Client: My target is DNA polymerase III subunit delta from Anaerococcus sp., possibly a single domain: DEIVTAEDVKDQLNEILNLNIFNLTDALSTKDGKRSIEVYETMRKSGEDLFMIYHMIIRQVRNLIGIKSLGSRGFNDSFMQKALGISPFELRKVKGFARNFSLEELFSLHDTLFDMEVRQKSGSFDMDLEIKILIGKIIK

My starting antibody Fv is: VH: QVQLQESGPGLVKPSETLSLTCAVSGYSISSLYNWGWIRQPPGKGLEWIGSIEFYGGTVYNPSLKSRVTISVDTSKNQFSLKLSSVTAADTAVYYCAGQDFLEPGFGNWGQGTLVTVSS VL: QSVLTQPPSVSAAPGQKVTISCSGSSSDFDSFYVSWYQQLPGTAPKKLIYDDSKRPSGIPDRFSGSKSGTSATLGITGLQTGDEADYYCGTGDIGGRYVFGGGTKLEIK

Where do they meet?

Consultant: The heavy chain (HC) lies against the target's helices, around Lys68, Ser72, Arg99 and Phe107. The light chain (LC) follows the target's Gly74–Phe75–Asn76 loop. Numbering is sequential along each chain. All structures and outcomes here are computed predictions, with nothing measured.

Client: With HC Phe101→Trp/HC Leu102→Phe/LC Asp30→Ser, would you call the result a stronger or weaker binder?

Consultant: Weaker, by prediction, so the starting design remains the parent. There, HC Phe101 nestles against target Ile67, Lys68, Ser72 and Ala98, HC Leu102 meets Lys95 and Arg99, and LC Asp30 makes a backbone hydrogen bond to Asn76. The mutant cannot be placed reliably. Larger rings may crowd the helices, but no single mutation can be blamed.

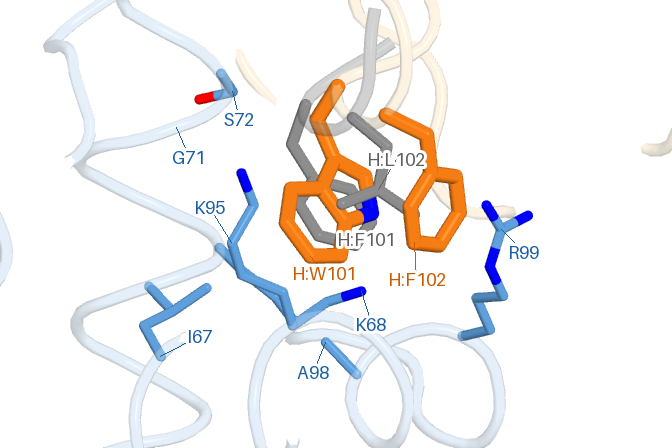
HC Phe101→Trp/HC Leu102→Phe, with old side chains gray, new ones orange, and target residues including Lys68, Ser72 and Arg99 blue. These views use one predicted model apiece and draw its polar contacts as dashes; only those that persist from model to model count as bonds in the text.

Client: Tell me whether LC Phe32→Thr/LC Tyr33→Gln/LC Gly96→Glu affects binding.

Consultant: It seems to: predicted binding weakens greatly. In the parent, both aromatics cover target Phe75, and LC Tyr33 hydrogen-bonds to Gly74 and Asp77, while LC Gly96 only grazes Arg73. The mutant has no dependable bound structure, though losing both rings plausibly strips away much of the loop's packing.

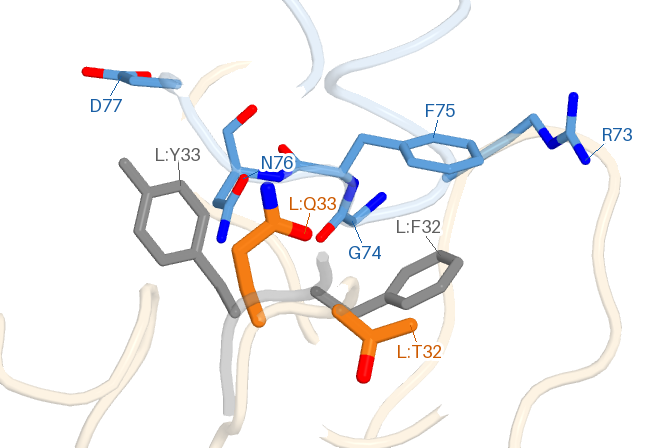
LC Phe32→Thr/LC Tyr33→Gln laid onto the parent's pose, beside target Gly74, Phe75, Asn76 and Asp77.

Client: Suppose I introduce HC Tyr55→Trp/LC Asp30→Glu/LC Phe32→Tyr. What happens to binding?

Consultant: Predicted binding decreases. The original residues contact target Phe107, Asn76 and Gly74–Phe75, respectively. Where their replacements sit is uncertain. Each keeps its chemical class but grows, so added bulk is a possible cause.

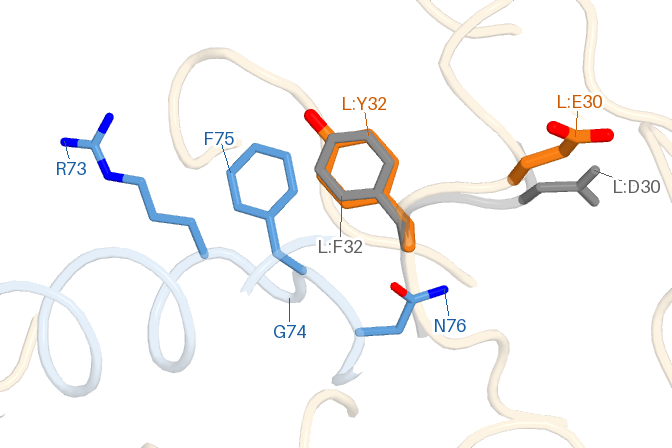
LC Asp30→Glu/LC Phe32→Tyr near target Gly74, Phe75 and Asn76.

Client: My colleague thinks HC Asn34→Leu binds more poorly than the parent. Is that true?

Consultant: No, it is predicted to bind more strongly, and becomes the parent. In CDR-H1, asparagine scarcely reaches target Ser72, whereas leucine packs against it. A nonpolar side chain probably fills that space without the cost of burying an amide.

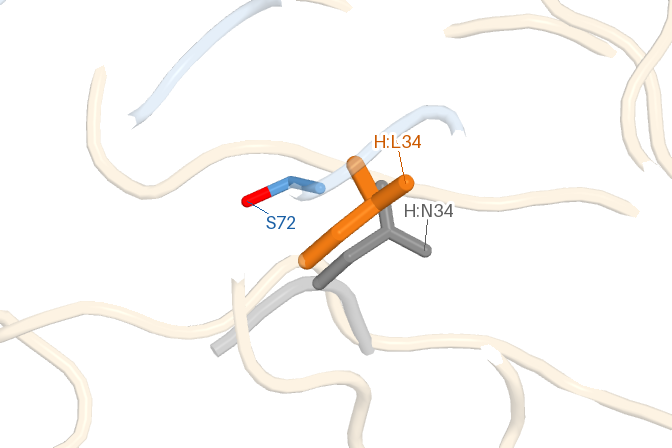
HC Asn34→Leu beside target Ser72.

Client: Would HC Tyr33→Asp make a stronger or weaker binder?

Consultant: Neither; predicted binding is comparable, and the parent stays. This CDR-H1 tyrosine has no consistent target contact. Aspartate forms a salt bridge with target Lys68 and touches Ser72, while HC Ser30 and HC Glu53 gain hydrogen bonds. However, HC Leu102 leaves target Lys95, and LC Tyr33 loses Phe75 and the Asp77 backbone. Gains and losses may cancel.

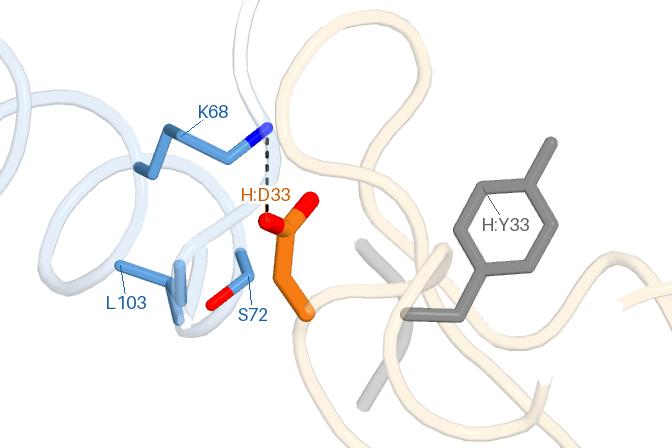
HC Tyr33→Asp with target Lys68, Ser72 and Leu103.

Client: Does HC Phe54→Tyr affect binding?

Consultant: It doesn't appear to in the predictions, so phenylalanine stays. This CDR-H2 ring rests on target Glu104, and tyrosine also reaches Leu103 and Phe107. Touching more residues evidently need not improve a design.

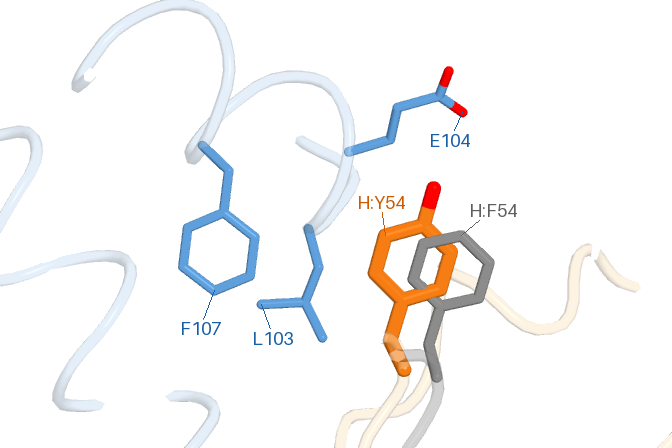
HC Phe54→Tyr with target Leu103, Glu104 and Phe107.

Client: What happens if I introduce LC Phe32→Trp?

Consultant: Predicted binding decreases sharply. Phenylalanine in CDR-L1 lies against target Gly74 and Phe75, and the tryptophan mutant finds no convincing placement. Glycine lets a ring approach the backbone closely, so I infer a snug fit with little room for an indole.

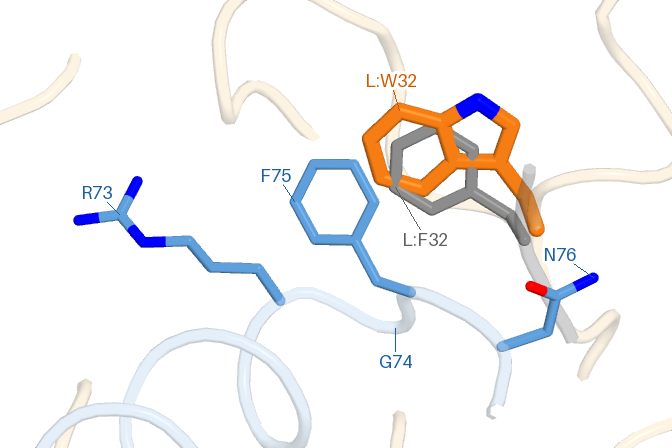
LC Phe32→Trp beside target Gly74 and Phe75.

Client: Is my colleague right that HC Asp100→Gly/LC Asp30→Pro/LC Phe32→Tyr binds more poorly than the parent?

Consultant: Yes, according to the predictions. Both LC replacements preserve their loop contacts, while HC position 100 gives up a glancing touch on target Gly71 and Ser72. HC Phe101 also loses those residues, and LC Tyr33 loses its bond to the Asp77 backbone, although HC Gln99 gains Ser72. Glycine might loosen CDR-H3, but its effect is not isolated.

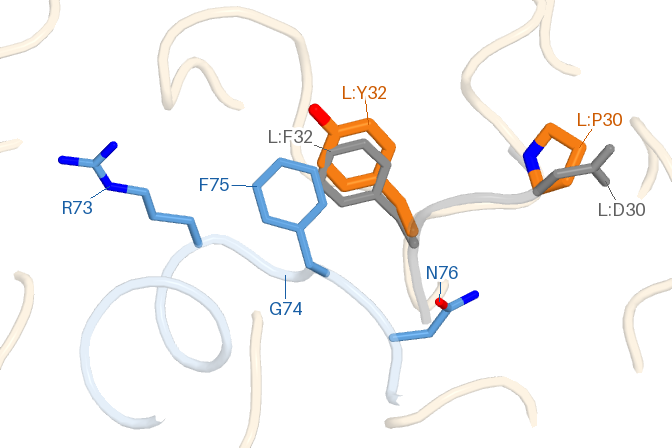
LC Asp30→Pro/LC Phe32→Tyr near target Gly74, Phe75 and Asn76.

Client: With LC Asp30→Gly alone, is the binder stronger or weaker?

Consultant: Neither; modelled binding is comparable, and the parent keeps aspartate. The hydrogen bond to target Asn76 survives because it uses the binder's backbone, suggesting that this side chain contributes little.

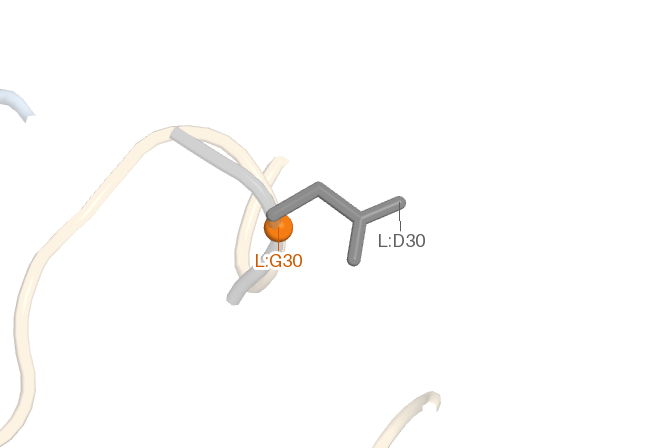
LC Asp30→Gly, with no target residue close enough to draw.

Client: Tell me whether HC Leu32→Glu/HC Glu53→Gln/LC Tyr33→His affects binding.

Consultant: It seems to: predicted binding weakens. HC position 32 trades packing against target Lys68 for a faint touch on Leu103, and neutralizing HC Glu53 removes its salt bridge with Arg73. LC His33 retains the Gly74 backbone bond and Asn76 packing, but loses Phe75 and both Asp77 hydrogen bonds, perhaps for lack of reach. Any of these losses could matter.

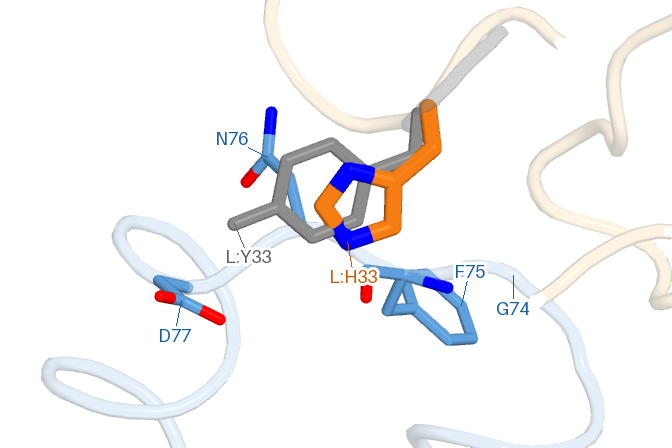
LC Tyr33→His with target Gly74, Phe75, Asn76 and Asp77.

Client: Say I introduce HC Glu53→Asp/HC Asp100→Phe/LC Ser31→Arg. What happens?

Consultant: Computed binding falls steeply. In the parent, HC Glu53 pairs with target Arg73, HC Asp100 brushes Gly71 and Ser72, and LC Ser31 bonds backbone to backbone with Asn76. Shortening the acid or adding bulky residues could disrupt this arrangement, but without a trustworthy mutant structure the cause stays open.

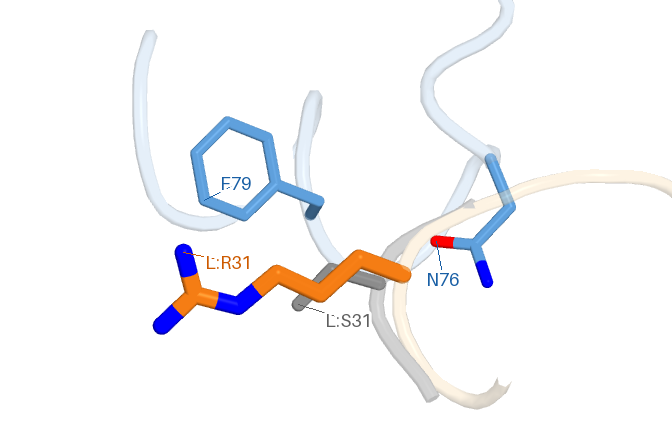
LC Ser31→Arg near target Asn76 and Phe79.

Client: My colleague expects HC Tyr55→Arg to bind more poorly than the parent. Your opinion?

Consultant: No, it is predicted to bind more strongly, and becomes the parent, retaining HC Leu34. Both side chains lean on target Phe107 from CDR-H2, so the contacts alone don't explain the gain. Arginine might offer a cation–π interaction or complement nearby target Glu104 and Glu105.

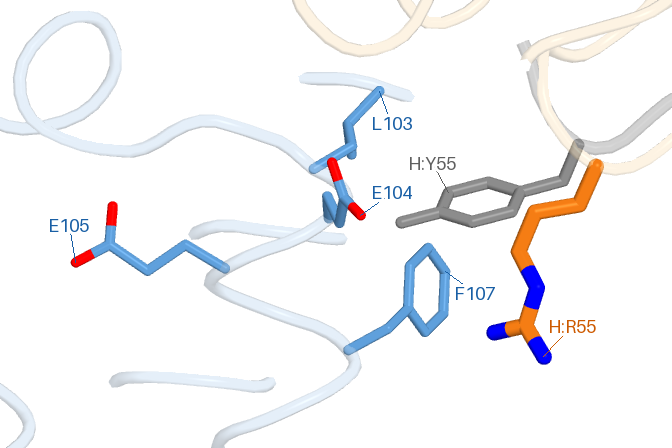
HC Tyr55→Arg with target Glu104, Glu105 and Phe107.

Client: Would you call HC Tyr33→Leu stronger or weaker?

Consultant: Weaker, by prediction. In this parent, tyrosine now packs against target Lys68, Ser69 and Leu103. Leucine exchanges Lys68 for Ser72, while HC Phe101 loses Ser72 and HC Leu102 loses Lys95. HC Ser30 gains a hydrogen bond to target Glu104, apparently too little compensation.

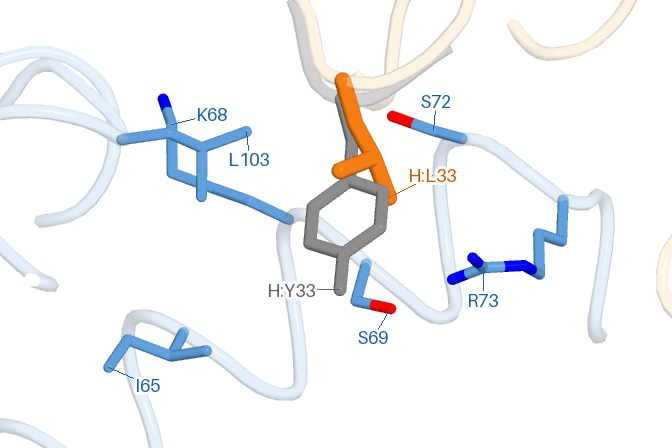
HC Tyr33→Leu among target Lys68, Ser69, Ser72 and Leu103.

Client: Does HC Leu32→Gly/HC Tyr33→Asp/LC Ile94→Leu affect binding?

Consultant: It seems to: predicted binding improves, making this the parent. HC Gly32 and HC Asp33 only skim the target, and LC Leu94 keeps target Phe75 but loses Phe79. Their neighbours gain: HC Ser30 hydrogen-bonds to target Glu104, including backbone to backbone, and the HC Ser31 backbone bonds to Lys68. HC Glu53 loses its Arg73 salt bridge, and HC Phe101 loses Gly71. Smaller residues may let CDR-H1 settle closer, though no single mutation earns the credit.

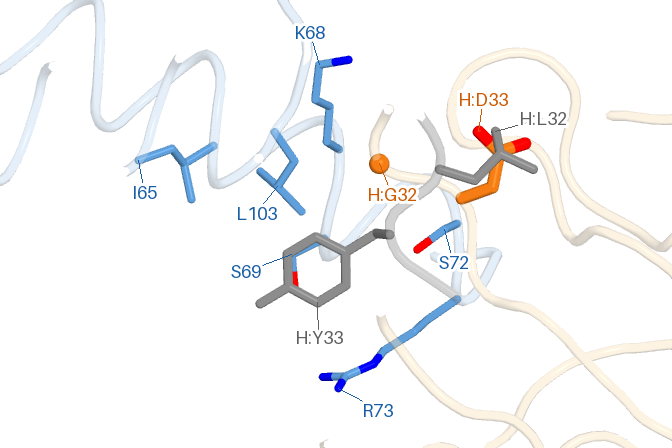
HC Leu32→Gly/HC Tyr33→Asp near target Lys68, Ser72 and Leu103.

Client: Which design comes out best overall?

Consultant: The one carrying HC Leu32→Gly/HC Tyr33→Asp/HC Asn34→Leu/HC Tyr55→Arg/LC Ile94→Leu. Its predicted binding is far better than the starting design's, and its interface is modelled confidently.

Its sequence is: VH: QVQLQESGPGLVKPSETLSLTCAVSGYSISSGDLWGWIRQPPGKGLEWIGSIEFRGGTVYNPSLKSRVTISVDTSKNQFSLKLSSVTAADTAVYYCAGQDFLEPGFGNWGQGTLVTVSS VL: QSVLTQPPSVSAAPGQKVTISCSGSSSDFDSFYVSWYQQLPGTAPKKLIYDDSKRPSGIPDRFSGSKSGTSATLGITGLQTGDEADYYCGTGDLGGRYVFGGGTKLEIK

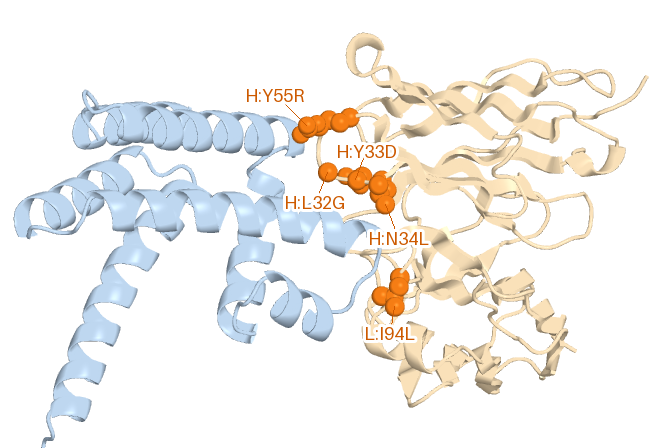
The whole final complex, with the target pale blue, the binder pale orange, and side chains differing from the start as orange spheres.

Client: So what does this target want from a binder?

Consultant: Along the target's loop, the predictions favor LC Phe32 against Gly74 and Phe75, and LC Tyr33 reaching Asp77. LC positions 30 and 31 hold target Asn76 through their backbones, and position 30 tolerates glycine.

On the helices, they favor nonpolar HC Leu34 against target Ser72 and positively charged HC Arg55 beside Phe107. Small residues at HC 32 and 33 appear to suit a CDR-H1 backbone that bonds to target Lys68, Leu103 and Glu104. The best design also keeps hydrophobic packing from HC Phe54, Phe101 and Leu102, and a salt bridge from HC Asp100 to target Arg99.

The predictions argue directly against tryptophan at LC 32 and leucine at HC 33. Less certainly, because the mutations come in groups, they discourage removing the LC loop's aromatics or enlarging LC Ser31, HC Phe101 and HC Leu102.